A binder at this site has to cover hydrophobic side chains, spread across a helix and the neighbouring strands, while accommodating the acidic residues among them. The target is a DUF6894 domain-containing protein from Methylobacterium, and the binder is a nanobody.

Target sequence: MPQRYYFRLVSAEGSVEDPTGVMAANLSQAQVNALAAIAELRAAGELTERSGSWTLEIRDHQGTLLRCLRLD

Starting nanobody: EVQLVESGGGLVQPGGSLRLSCAASGFTLSDYYASWVRQAPGKGLEWIGRINTDGSTNYNPSLKSLVTISRDNSKNTLYLQMNSLRAEDTATYYCATVGLDRGKPNIDFYWGQGTTVTVSS

Here is the predicted structure of the unmutated complex.
Amino acid sequence: MPQRYYFRLVSAEGSVEDPTGVMAANLSQAQVNALAAIAELRAAGELTERSGSWTLEIRDHQGTLLRCLRLD
Amino acid sequence: EVQLVESGGGLVQPGGSLRLSCAASGFTLSDYYASWVRQAPGKGLEWIGRINTDGSTNYNPSLKSLVTISRDNSKNTLYLQMNSLRAEDTATYYCATVGLDRGKPNIDFYWGQGTTVTVSS
Repeated sequence: MPQRYYFRLVSAEGSVEDPTGVMAANLSQAQVNALAAIAELRAAGELTERSGSWTLEIRDHQGTLLRCLRLD
Repeated sequence: EVQLVESGGGLVQPGGSLRLSCAASGFTLSDYYASWVRQAPGKGLEWIGRINTDGSTNYNPSLKSLVTISRDNSKNTLYLQMNSLRAEDTATYYCATVGLDRGKPNIDFYWGQGTTVTVSS
């Protein structure tokens, strides 16, 4: 059942958020979509100027943390 | 409301050509990195290419000779031209956008629902 997932990308220097969220069929698809988007930004030269590692947080519309992934 | 809507899929014969469209609404497409990706049945995602905010393009090297990505800013629409189609090009094709909001610490990304291309004789 499709639902809206909300993303937050966190580092030691701060966070980048997706306050609008995206529709996805399930949590696994939401994660794949988010990782693809992050990879696209990195390939375009974005996010690479910030040191340290990022953490991706995925929440539902109620704010419940559904998944947390370290991105190195 | 933000939407990305792919269209133009369908059944096409091997060797044929097809142009897919991705109409964006609720945001300005040219402010975002815009990409096409595809997923063949039972396979993972395969990146096709990207058009950057300045209009330059980057392609998957294995597909570069077969595809062209373009953007019509007046129609807020992204295009994928595919030539010399083969059975292995059968997939669901998605458009996706991503950008950073320079005025806020925000990431925005959007995905379409996909349009299905079947290459079969």

Every structure and every effect on binding described here is computed, not measured. Numbering runs sequentially along each chain and follows no antibody scheme. Each variant is compared with the baseline, the best design so far.

## V98M

Q: What does V98M, a longer side chain in the binder's CDR3, do?

A: It is predicted to diminish binding. Val98 rests against Ala37, Glu40 and Leu41 on the target helix. Methionine may be too long for that space, but the variant has no reliable pose to confirm this.

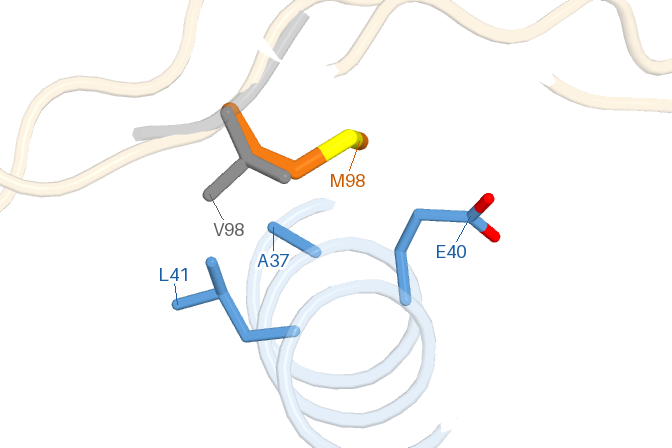
V98M is laid onto the earlier pose, with the old side chain gray, the new one orange and target Ala37, Glu40 and Leu41 blue. The close-ups each come from a single predicted structure, whose polar contacts are dashed; the text goes by what most predictions agree on, which may be fewer bonds.

## V98I

Q: How does V98I compare?

A: It scores below the baseline. Isoleucine keeps valine's branching and adds just one carbon, yet the binder's placement becomes uncertain, suggesting little spare room against the helix.

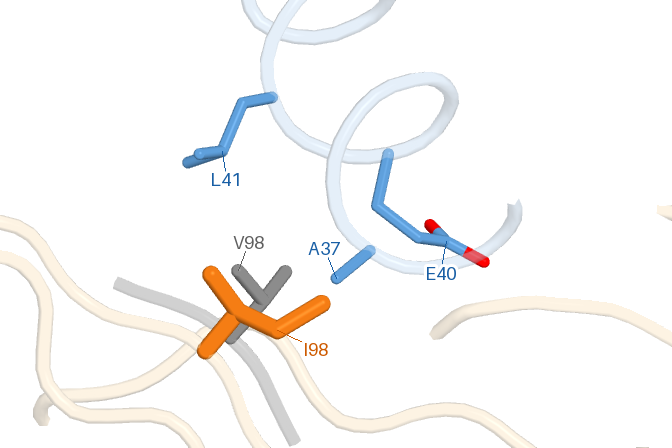
V98I is shown beside target Ala37, Glu40 and Leu41.

## R50V

Q: What follows from R50V in CDR2?

A: A predicted loss. Arg50 touches target Ala44 and forms a salt bridge with target Glu40. No dependable pose emerges, but valine cannot supply that charge pairing, which is a likely cost.

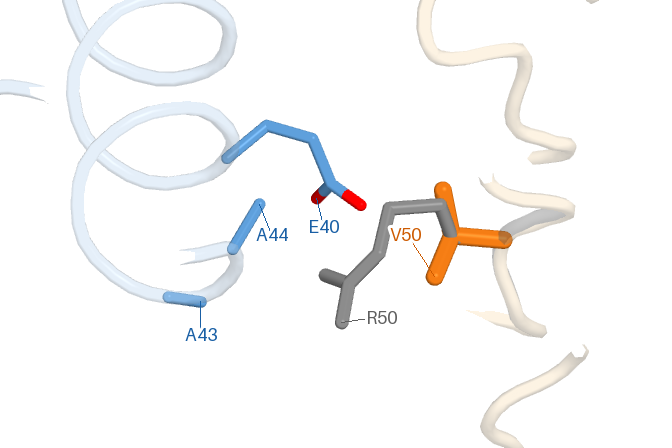
R50V is laid onto the earlier pose near target Glu40, Ala43 and Ala44.

## R50Y and V98W

Q: How do two aromatic edits, R50Y and V98W, fare together?

A: They score below the baseline. Tyrosine gives up the charge facing target Glu40, and tryptophan may crowd the helix. The pose is uncertain, and neither edit can be blamed alone.

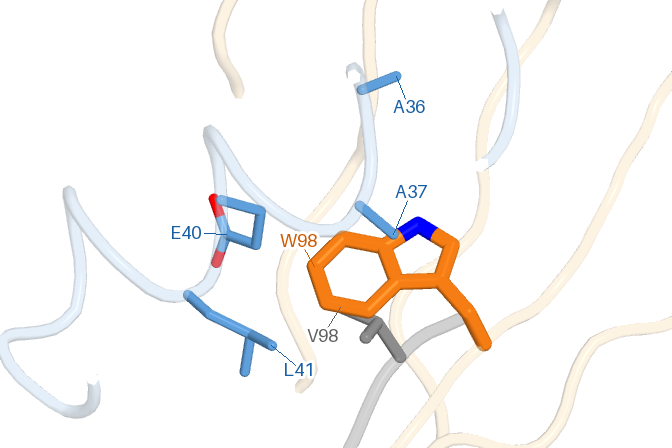
V98W is shown with target Ala36, Ala37, Glu40 and Leu41.

## L100H

Q: What is the effect of L100H in CDR3?

A: The edit is predicted to diminish binding. Leu100 lies against target Leu41, Glu46 and Leu47. The more polar histidine probably suits those two leucines less well, though its position cannot be established.

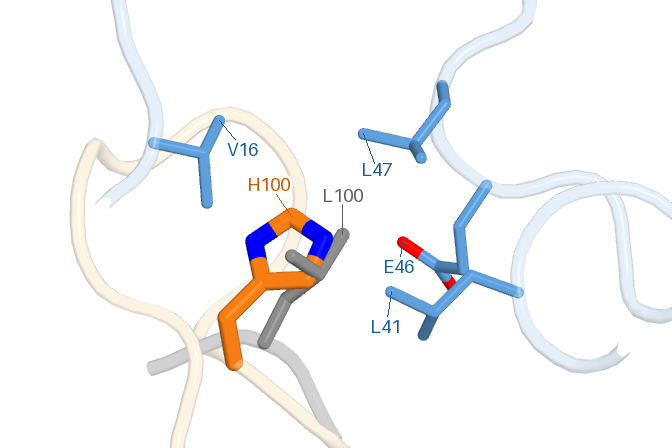
L100H appears among target Val16, Leu41, Glu46 and Leu47.

## I107M, F109V and Y110H

Q: What if CDR3 takes I107M, F109V and Y110H at once?

A: The result is a predicted loss. Ile107 contacts target Val16, Glu17, Asp18 and Leu41, and its backbone hydrogen-bonds to that of Glu17. Phe109 covers target Phe7, Val22, Asn33, Ala34 and Ala37, while Tyr110 only grazes target Thr20. Reshaping two well-seated side chains may loosen the fit, but there is no trustworthy pose and no edit is isolated.

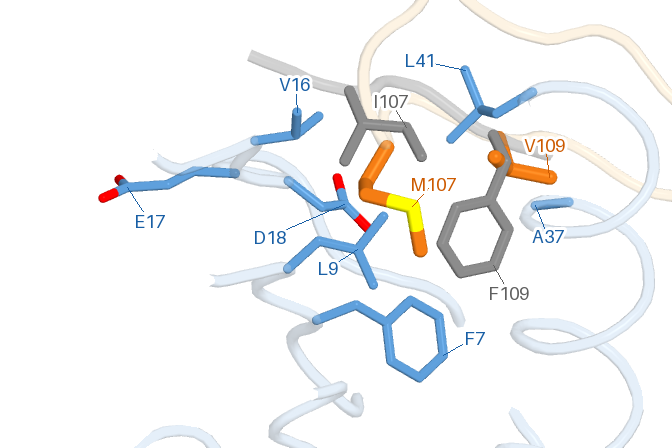
I107M and F109V are shown with target Phe7, Val16, Glu17, Asp18, Ala37 and Leu41.

## Y33K, L100K and N106Y

Q: Where do Y33K, L100K and N106Y place the design?

A: Below the baseline. Tyr33 in CDR1 and Leu100 both touch target Leu41 and Glu46, with Tyr33 hydrogen-bonding to the latter, and Asn106 meets target Pro19. Lysines could complement the glutamate but may cover the leucine poorly. With three edits and an uncertain pose, this remains conjecture.

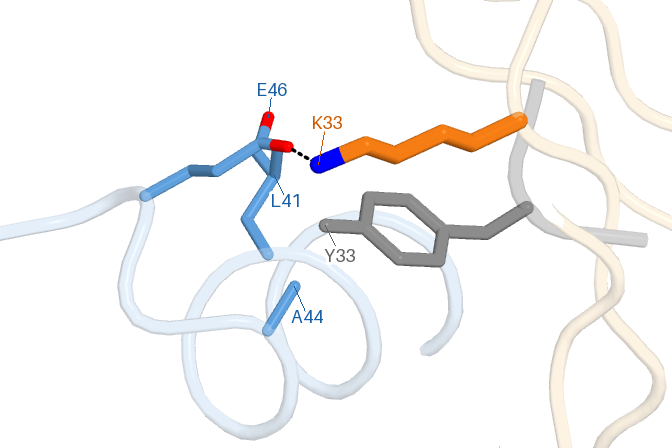
Y33K is shown facing target Leu41, Ala44 and Glu46.

## R102Y

Q: What does R102Y do in CDR3?

A: It is predicted to boost binding and enters the baseline. Arg102 only brushes target Glu46, whereas Tyr102 hydrogen-bonds to it and to the backbone of target Leu47. Binder Leu100 also reaches target Val16. These additions plausibly outweigh a lost backbone hydrogen bond between binder Pro105 and target Glu17.

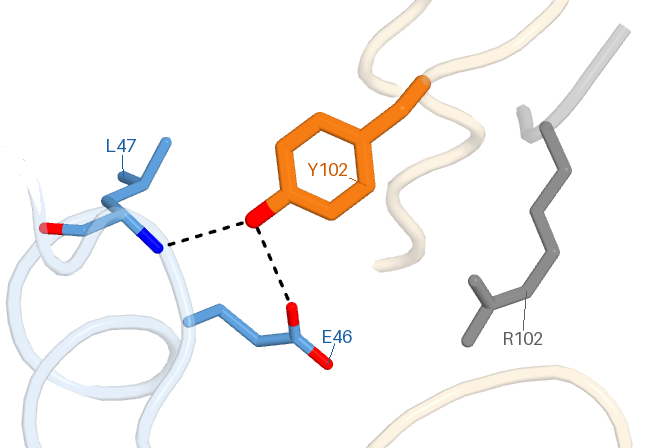
R102Y is shown near target Glu46 and Leu47, with the old binder laid onto the new pose.

## P105L

Q: How does the design respond to P105L?

A: With a large predicted loss. In this baseline, Pro105 in CDR3 sits against target Val16. Leucine may fit badly beside that strand or alter the loop's shape, but the variant cannot be placed well enough to tell.

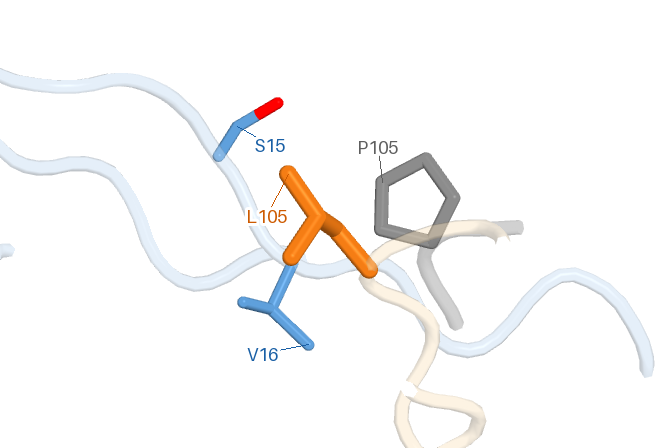
P105L appears beside target Ser15 and Val16.

## G99R

Q: What happens when G99R adds a side chain to CDR3?

A: The variant scores above the baseline and replaces it. Gly99 has no consistent target contact, and Arg99 merely skims target Leu41. Binder Trp111 regains a hydrogen bond to the backbone of target Asn33, while Tyr102 loses its bond to target Leu47. Positive charge may suit this acidic surface, but the contacts offer no clear explanation.

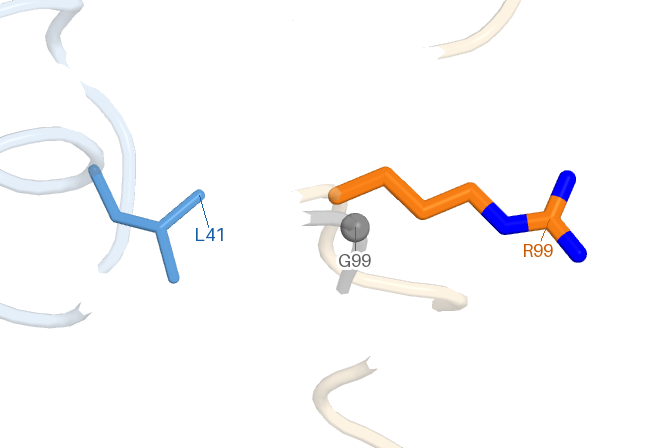
G99R is shown with target Leu41.

## Y102R, P105R and F109I

Q: What comes of combining Y102R, P105R and F109I?

A: A predicted gain, and all three carry forward. The restored Arg102 trades a hydrogen bond with target Glu46 for a salt bridge with target Glu49. Arg105 loses proline's contact with target Val16 but keeps the backbone bond to target Glu17, which is present again in the baseline. Ile109 still covers target Phe7, Val22 and Ala37, though no longer Asn33 or Ala34. No single edit earns the credit, but neither Pro105 nor an aromatic ring at 109 appears essential.

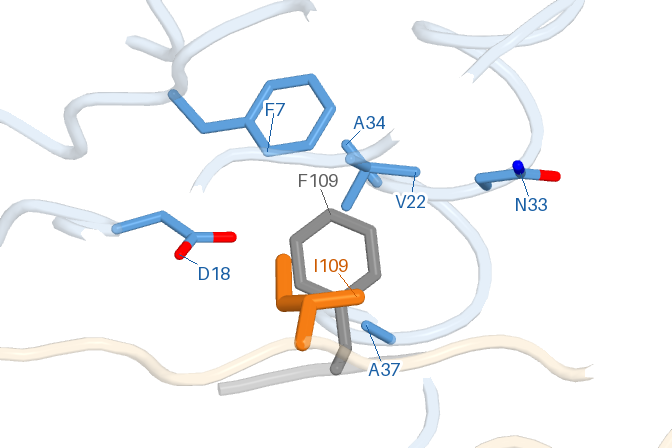
F109I is shown among target Phe7, Val22, Asn33, Ala34 and Ala37.

## S35T, R102N and I109T

Q: How do S35T, R102N and I109T fare as a set?

A: They are predicted to diminish binding. In CDR1, Thr35 touches target Glu40 without serine's hydrogen bond. Asn102 loses the salt bridge, and Thr109 retains only target Ala37. Binder Leu100, Ile107 and Trp111 also shed contacts. A new salt bridge from binder Lys104 to target Glu46 apparently cannot compensate.

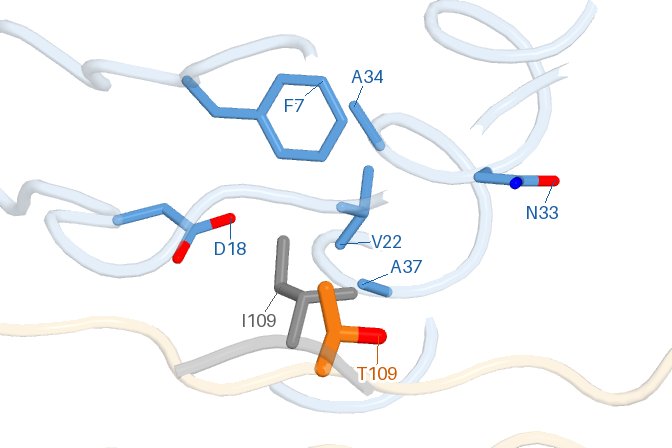
I109T is shown with target Phe7, Val22 and Ala37.

## Y33F

Q: What does removing a hydroxyl through Y33F do?

A: Predicted binding is essentially unchanged, and the baseline keeps tyrosine. Phe33 loses the hydrogen bond to target Glu46 but still lies against target Leu41, Ala44 and Glu46. The ring therefore seems to matter more than the hydroxyl.

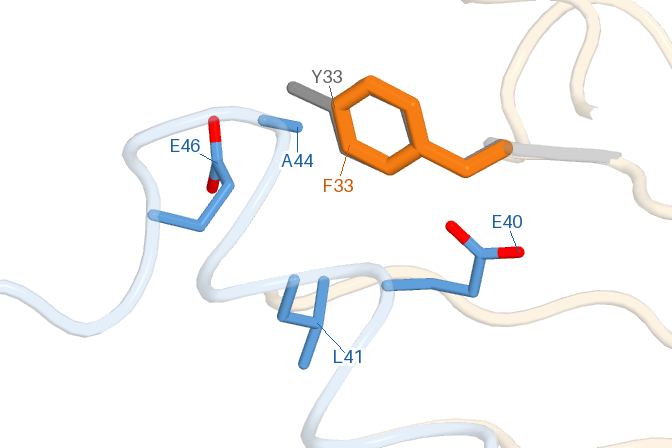
Y33F appears beside target Glu40, Leu41, Ala44 and Glu46.

## I109R

Q: What is the outcome of I109R?

A: It scores below the baseline. Arg109 keeps isoleucine's partners, reaches target Ala34 and forms a salt bridge with target Asp18. Binder Ile107 exchanges target Glu17 for Phe7 as a packing partner and Trp111 adds a hydrogen bond to target Asn33, but Leu100 loses target Val16 and Leu41. That loss, or the cost of placing a charge in a hydrophobic patch, may outweigh the new bonds.

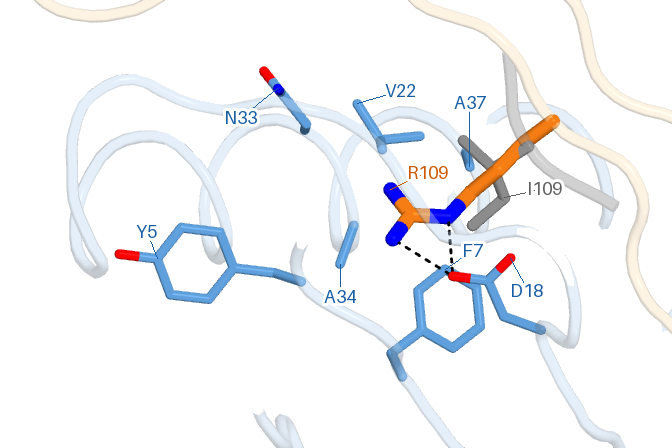
I109R is shown among target Phe7, Asp18, Val22, Ala34 and Ala37.

## K104R and N106M

Q: What do K104R and N106M do together in CDR3?

A: They are predicted to boost binding, and both join the baseline. Neither residue at 104 holds a lasting target contact, and Met106 meets target Pro19 as asparagine does. Binder Arg102 now rests on target Trp54, while Ile109 gains a backbone hydrogen bond to target Asp18 and loses target Val22. Methionine may better suit the nonpolar proline ring, though the two edits are not tested separately.

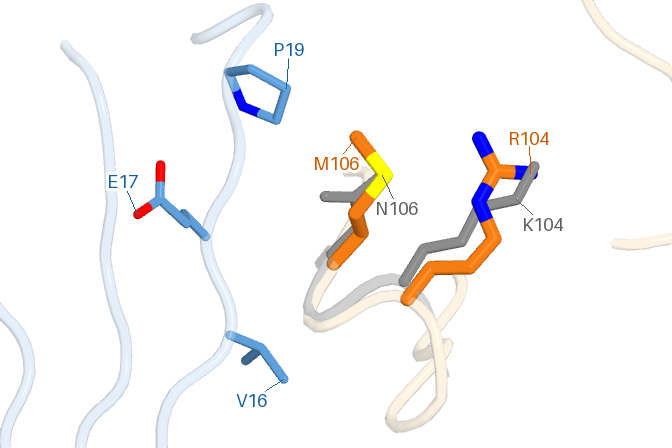
N106M and K104R are shown near target Val16, Glu17 and Pro19.

## D108G

Q: How does D108G, which removes a charge from CDR3, compare?

A: It scores far below the baseline. Asp108 lies near the like-charged target Asp18, so its removal might be expected to help. However, Gly108 makes no consistent contact, and binder Ile109 loses its backbone hydrogen bond to Asp18. Glycine's flexibility may unsettle this stretch of the loop.

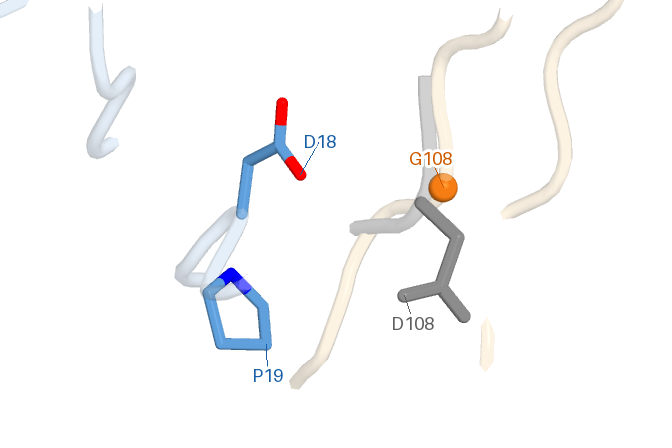
D108G appears beside target Asp18 and Pro19.

## The overall best design

The best design carries G99R, K104R, P105R, N106M and F109I, with position 102 back at arginine. It scores far above the start, and its interface is confidently predicted.

Final nanobody: EVQLVESGGGLVQPGGSLRLSCAASGFTLSDYYASWVRQAPGKGLEWIGRINTDGSTNYNPSLKSLVTISRDNSKNTLYLQMNSLRAEDTATYYCATVRLDRGRRMIDIYWGQGTTVTVSS

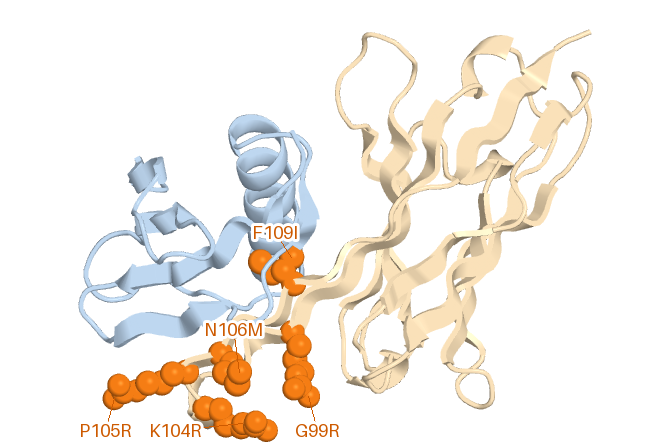
The final complex shows the target in pale blue and the binder in pale orange, with side chains that differ from the start as orange spheres.

## What this target wants from a binder

The predictions favor a hydrophobic centre in CDR3: compact Val98 against the helix, Leu100 and Ile107 spanning target Val16 and Leu41, and a sizeable nonpolar residue such as isoleucine at 109. Binder position 33 suits an aromatic ring, and framework Leu45 and Trp111 cover more of the helix.

Around that centre, they favor binder Ser35, Trp47 and Arg50 as polar partners for target Glu40, along with backbone hydrogen bonds to target Glu17 and Asp18. Arginine is favored over glycine at 99, while arginines at 102, 104 and 105 and methionine at 106 have support only in combination.

The predictions argue against enlarging Val98, removing the charge at 50, putting polar or charged residues at 100 or 109, and especially using leucine at 105 or glycine at 108.